# A nanobody against an HI0074 family protein

The target is a nucleotidyltransferase substrate binding protein of the HI0074 family: MRERVKRHLEDFKKALTNLEDGVRQSDNDLTIDGTIKRFELCYELSWKLIKEYLADMGIICNNPRDCFKSAFANGLLDNEETWLKMIEDRNYLVHTYTFEKSREIFERIRDFYADSLKYLFIHIQQKIVGD

The starting nanobody is: QVQLQESGGGLVQAGGSLRLSCAASGSDVIILFADWDRQAPGKQRELVATIILDGNTAYADSVKGRFTISRDNAKNTVYLQMNSLKPEDTAVYYCNAEIRRDGGPVGEYWGQGTQVTVSS

The site is mostly helical and draws on two stretches of the target, Lys13 to Gln25 and Lys118 to Asp131. Residues are numbered sequentially along each chain, without an antibody numbering scheme. Every structure and outcome described here is computed, not measured. Substitutions are always in the nanobody, and each design is built from, and compared with, the best design so far.

## Around CDR2 and CDR1

Asn56 in CDR2 rests against target Ile122. What does Asn56Ile do?

Prediction: The modelled interface deteriorates, and no reliable pose emerges. Although a hydrophobic partner for Ile122 seems reasonable, this spot may not suit a branched, nonpolar side chain.

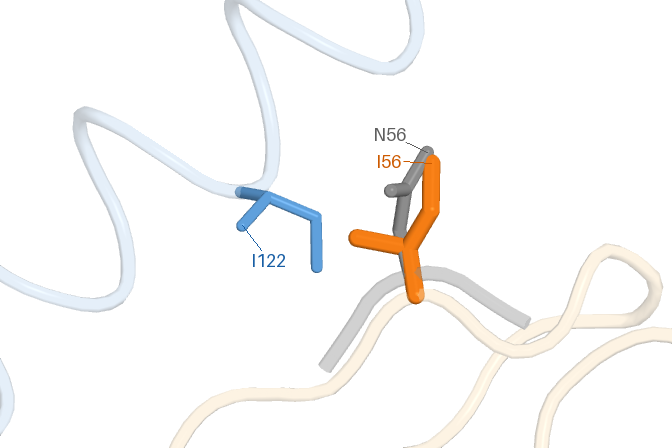
Asn56Ile beside Ile122, with the old side chain gray, the new one orange and target residues blue. Only one of the repeated predictions is pictured each time, with dashes for its possible hydrogen bonds; some don't hold up in repeat predictions, and the text doesn't count them.

Thr50 in CDR2 hydrogen-bonds to target Gln125. How does Thr50Ser fare?

Prediction: It is a large predicted loss, with the binding pose left uncertain. Serine keeps the hydroxyl, so threonine's methyl group may matter for filling space or orienting that hydroxyl.

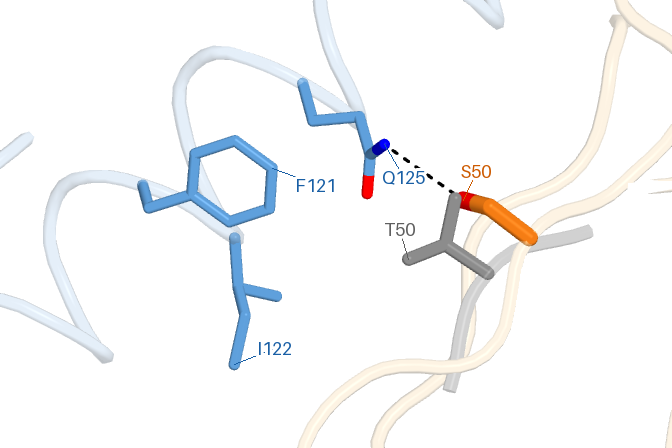
Thr50Ser with target Phe121, Ile122 and Gln125.

Ile30 in CDR1 only grazes target Arg24. What follows from Ile30Glu?

Prediction: Predicted affinity falls. A salt bridge to Arg24 is conceivable, but there is no dependable pose to show one. Isoleucine may help shape the loop.

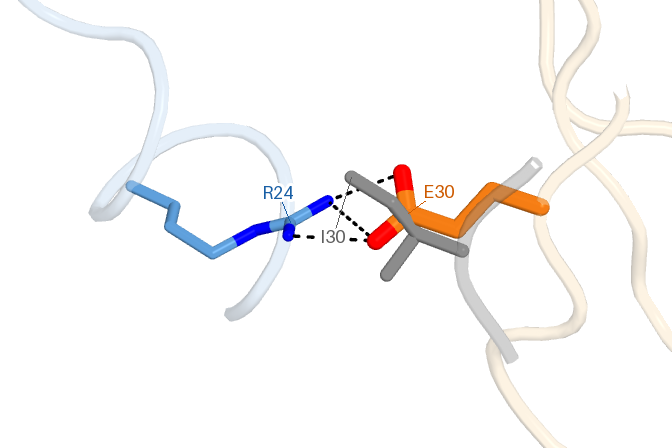
Ile30Glu near target Arg24.

In CDR2, Ile52 packs against target Lys118, Phe121 and Ile122, while Asp54 pairs with Lys118 but lies near the like-charged Asp115. Arg100 in CDR3 forms a salt bridge with target Asp21 and touches Gln25. What is the effect of Ile52Leu/Asp54Thr/Arg100Glu?

Prediction: The combination is predicted to destabilize the complex severely, and its placement is unresolved. Giving up salt bridges and putting an acid opposite Asp21 are plausible causes, but this design cannot apportion the blame.

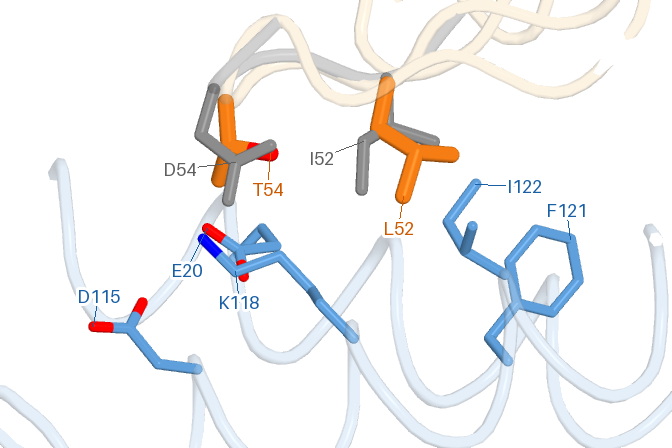
Ile52Leu and Asp54Thr laid onto the earlier design's pose, with target Glu20, Asp115, Lys118, Phe121 and Ile122.

What about Ile52Leu alone, against the same Lys118, Phe121 and Ile122 patch?

Prediction: The design is expected to be a weaker binder, again without a trustworthy pose. Leucine is about as large and hydrophobic as isoleucine, so the position of the branch probably matters.

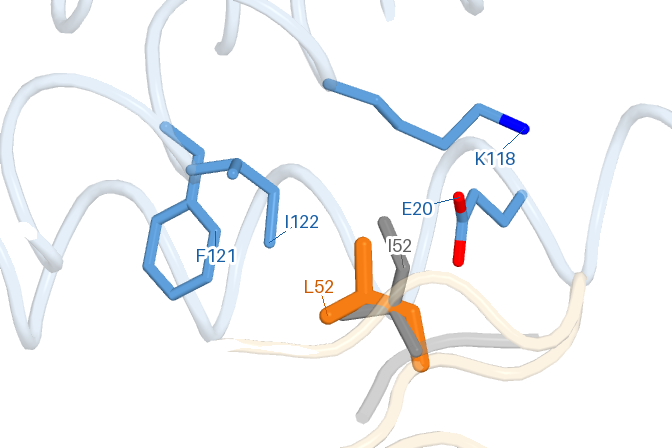
Ile52Leu with target Glu20, Lys118, Phe121 and Ile122.

Leu32 in CDR1 leans on target Thr17. How does the complex respond to Leu32Thr?

Prediction: The modelled interface deteriorates sharply, and the nanobody cannot be placed with confidence. Threonine may be too short to cover this face of the helix.

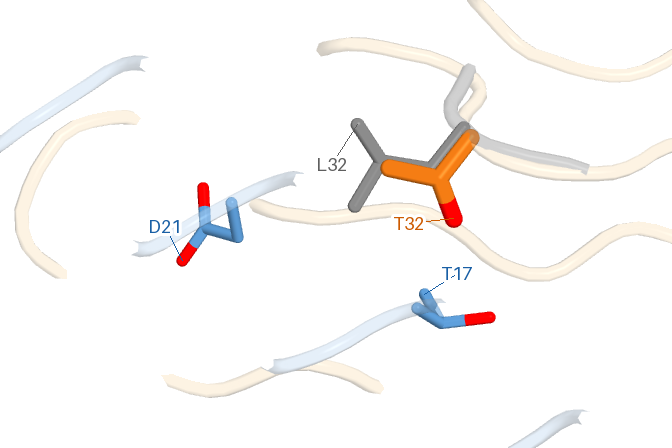
Leu32Thr laid onto the earlier design's pose, with target Thr17 and Asp21.

Thr57 in CDR2 makes only glancing contact with target Ile122. What does Thr57Tyr bring?

Prediction: It brings a predicted loss. The ring hardly engages Ile122 either, although nanobody Leu53 now meets target Arg24. These contacts do not explain the decline.

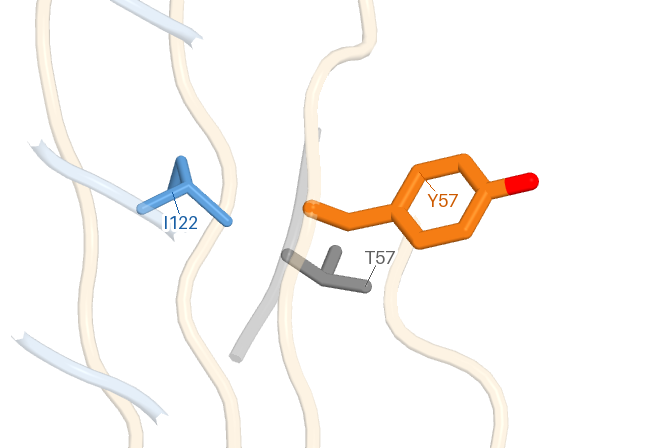
Thr57Tyr near target Ile122.

Where Asn56 meets target Ile122, how does Asn56Val compare?

Prediction: Predicted affinity drops, and the pose is in doubt. Valine and isoleucine are both nonpolar and branched at the beta carbon, and either trait could be unwelcome here.

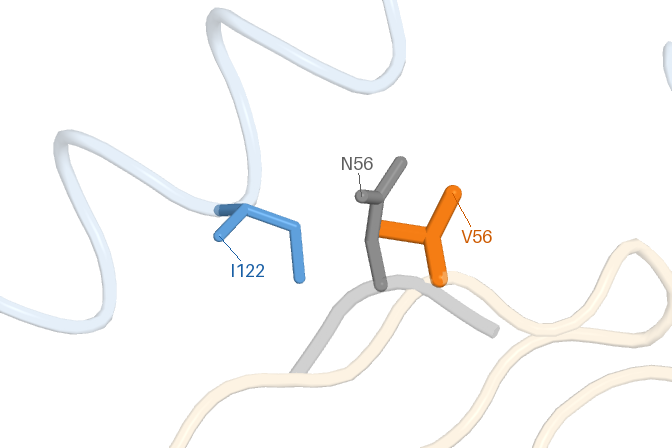
Asn56Val beside target Ile122.

## Around CDR3

Arg100 reaches target Asp21 and Gln25, forming a salt bridge with the former. What happens with Arg100His?

Prediction: The design is expected to be a much weaker binder, with no settled pose. Histidine is shorter and mostly uncharged, so it probably cannot maintain the salt bridge.

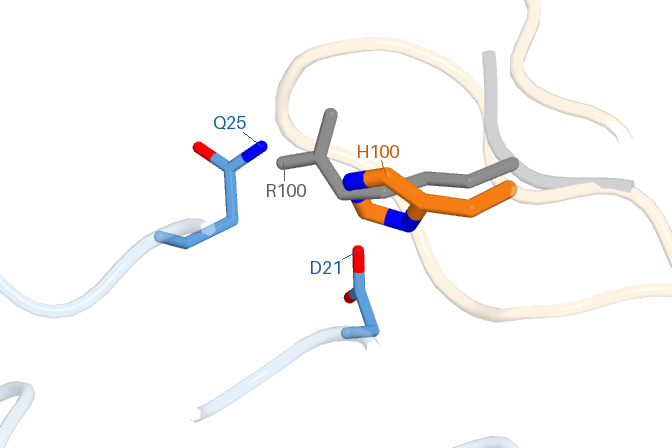
Arg100His laid onto the earlier design's pose, with target Asp21 and Gln25.

And Arg100Val, replacing the same partner of Asp21 and Gln25?

Prediction: This too is a large predicted loss without a reliable pose. Every replacement tried here gives up both reach and a firm positive charge, suggesting that Asp21 needs a long, basic partner.

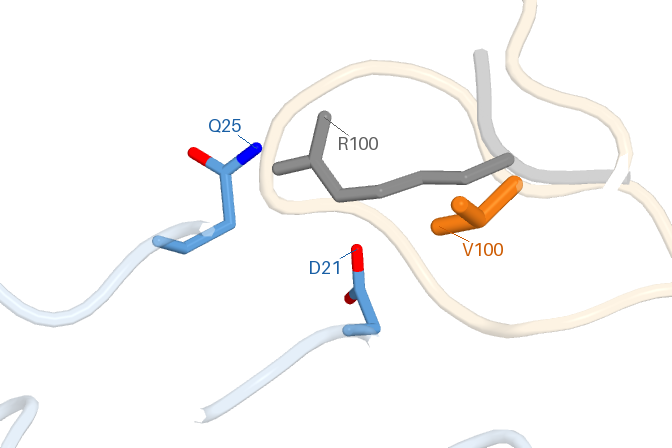
Arg100Val laid onto the earlier design's pose, with target Asp21 and Gln25.

Asn96, at the base of CDR3, just brushes target Lys13. What does Asn96Leu do?

Prediction: It is predicted to stabilize the complex and is carried forward. Leu96 has no persistent target contact, but other contacts shift. Nanobody Thr50 hydrogen-bonds to target Lys13, Ile52 meets Thr17, and Leu53 meets Asp21. Meanwhile, nanobody Leu32 leaves Thr17, and Phe33 leaves Leu16 and Phe121. The benefit is probably indirect, perhaps through packing within the nanobody.

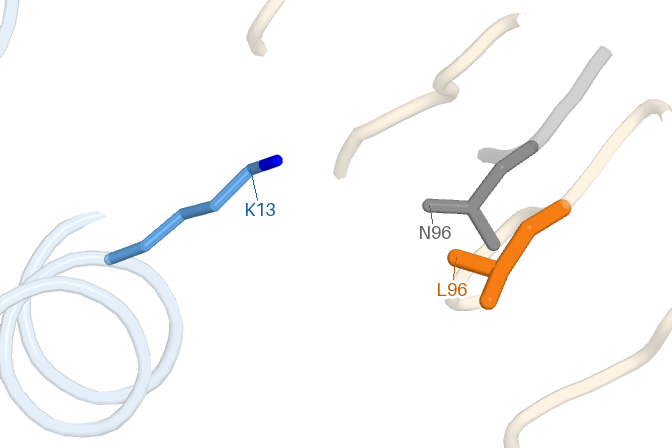
Asn96Leu near target Lys13.

## The CDR2 contact with Ile122

With Leu96 in place, Asn56 still sits against target Ile122. What comes of Asn56Ser?

Prediction: The modelled interface improves, and Ser56 is kept. It preserves the Ile122 contact, although nanobody Asp35 now lies near the like-charged target Glu10. The position seems to prefer a small polar residue, though isoleucine and valine were tried before Leu96 was present.

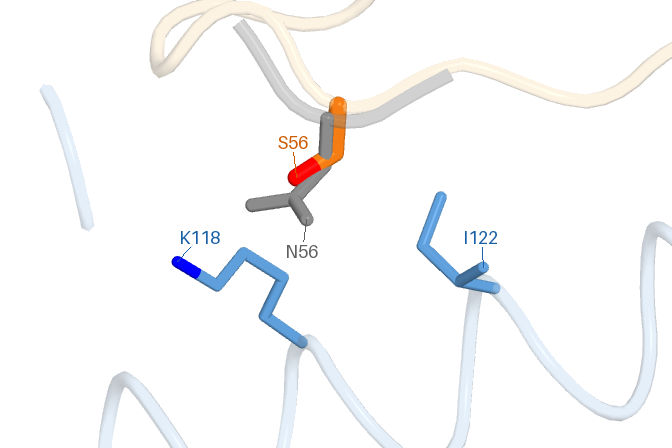
Asn56Ser with target Lys118 and Ile122.

## CDR3 and CDR1 along the Lys13 to Gln25 stretch

Glu108 in CDR3 forms a salt bridge with target Lys14. What is the result of Glu108Ser?

Prediction: Predicted affinity rises, making this the best design so far. Serine scarcely reaches Lys14, so the salt bridge appears dispensable, but the contacts leave the gain unexplained.

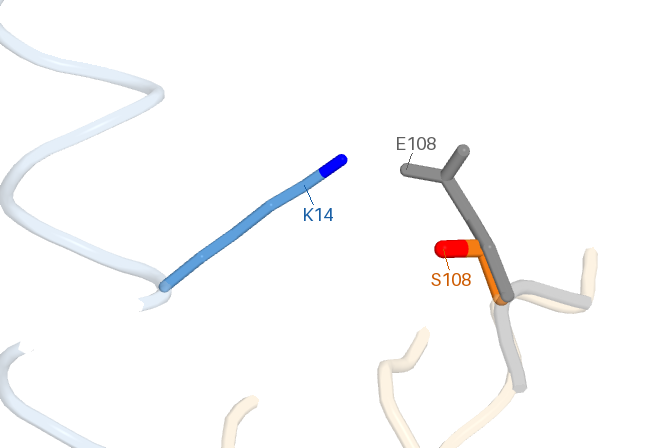
Glu108Ser near target Lys14.

Glu98 in CDR3 lies against target Lys14. How does Glu98Tyr fare?

Prediction: It is predicted to destabilize the complex greatly, even though the ring spreads across target Lys13, Lys14 and Thr17. Nanobody Leu32 returns to Thr17, Phe33 trades Lys14 for Phe121, Thr50 switches its hydrogen bond from Lys13 to Gln125, and Ile52 leaves Thr17. The ring may favor an arrangement that the rest of this design supports poorly.

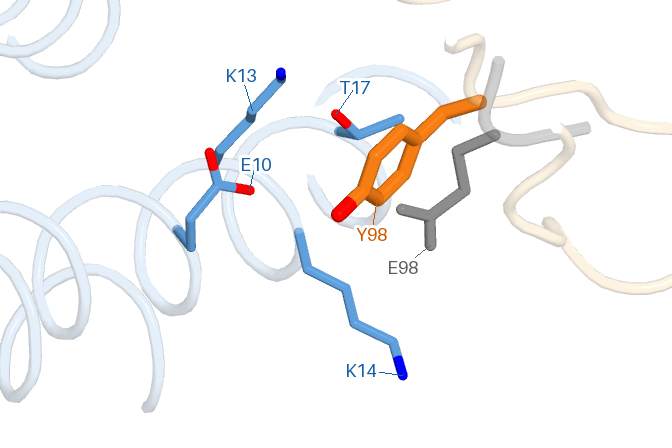
Glu98Tyr with target Glu10, Lys13, Lys14 and Thr17.

In the best design so far, Leu32 touches target Asp21, Glu98 touches Lys14, and Ser108 skims Lys14. What does Leu32Tyr/Glu98Tyr/Ser108Glu do?

Prediction: The combination is a predicted gain and is retained. Tyr32 lies along target Thr17, Glu20, Asp21 and Arg24 and hydrogen-bonds to Asp21. Tyr98 again covers Lys13, Lys14 and Thr17, while the restored Glu108 makes no lasting contact. Nanobody Phe33 moves from Lys14 to Leu16 and Phe121, Leu47 gains Gln125, Thr50 loses its bond to Lys13, and Ile52 leaves Thr17.

Since Glu98Tyr alone was a large predicted loss, its effect appears to depend on its companions. Tyr32 may secure the shifted arrangement, or Glu108 may restore the negative charge lost at position 98, but neither contribution is isolated.

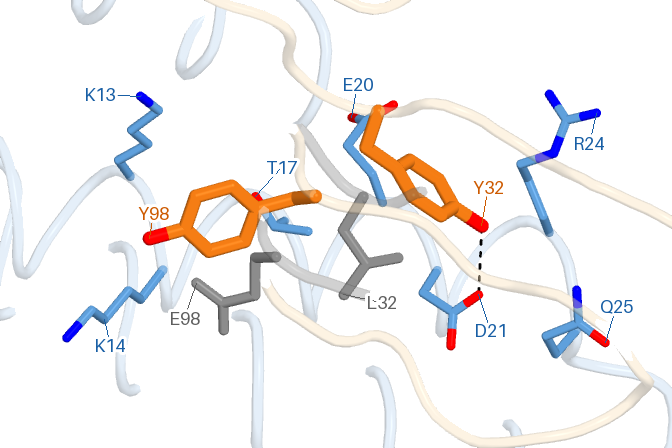
Leu32Tyr and Glu98Tyr with target Lys13, Lys14, Thr17, Glu20, Asp21, Arg24 and Gln25.

## What this target wants

The best design overall carries Leu32Tyr/Asn56Ser/Asn96Leu/Glu98Tyr. It has a confidently modelled interface and is expected to be a much stronger binder than the starting nanobody.

Its sequence is: QVQLQESGGGLVQAGGSLRLSCAASGSDVIIYFADWDRQAPGKQRELVATIILDGSTAYADSVKGRFTISRDNAKNTVYLQMNSLKPEDTAVYYCLAYIRRDGGPVGEYWGQGTQVTVSS

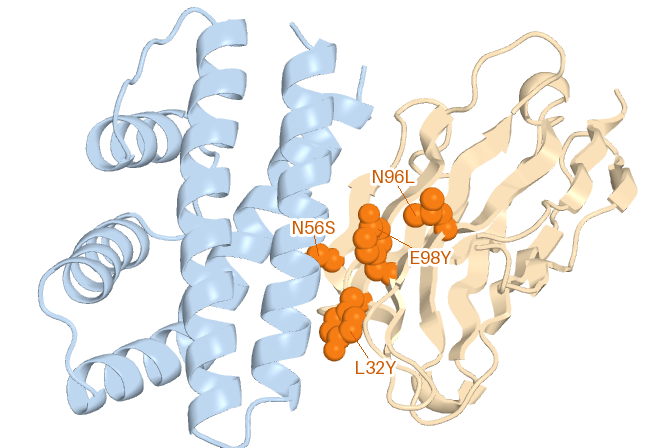
The final complex, with the target pale blue, the nanobody pale orange and side chains that differ from the start as orange spheres.

Along the target's Lys13 to Gln25 stretch, the predictions favor a long, positive side chain at nanobody position 100, opposite Asp21. They also favor tyrosines at 32 and 98, as tested together alongside Glu108. Nanobody Asp35 pairs with target Lys13, and Phe33 links the two stretches through Leu16 and Phe121, although neither was varied.

On the Lys118 to Asp131 stretch, they favor isoleucine at 52 against target Lys118, Phe121 and Ile122, and a small polar residue at 56. Nanobody Leu47, Ala58, Asp61 and a backbone hydrogen bond from Tyr59 to target Gln126 complete this side, all untested. Leucine is preferred at 96 despite lacking a steady target contact, and threonine over serine at 50.

The predictions argue against replacing Arg100, shortening residue 32, or placing branched nonpolar residues at 56. They also disfavor glutamate at 30, leucine at 52, tyrosine at 57, and tyrosine introduced alone at 98.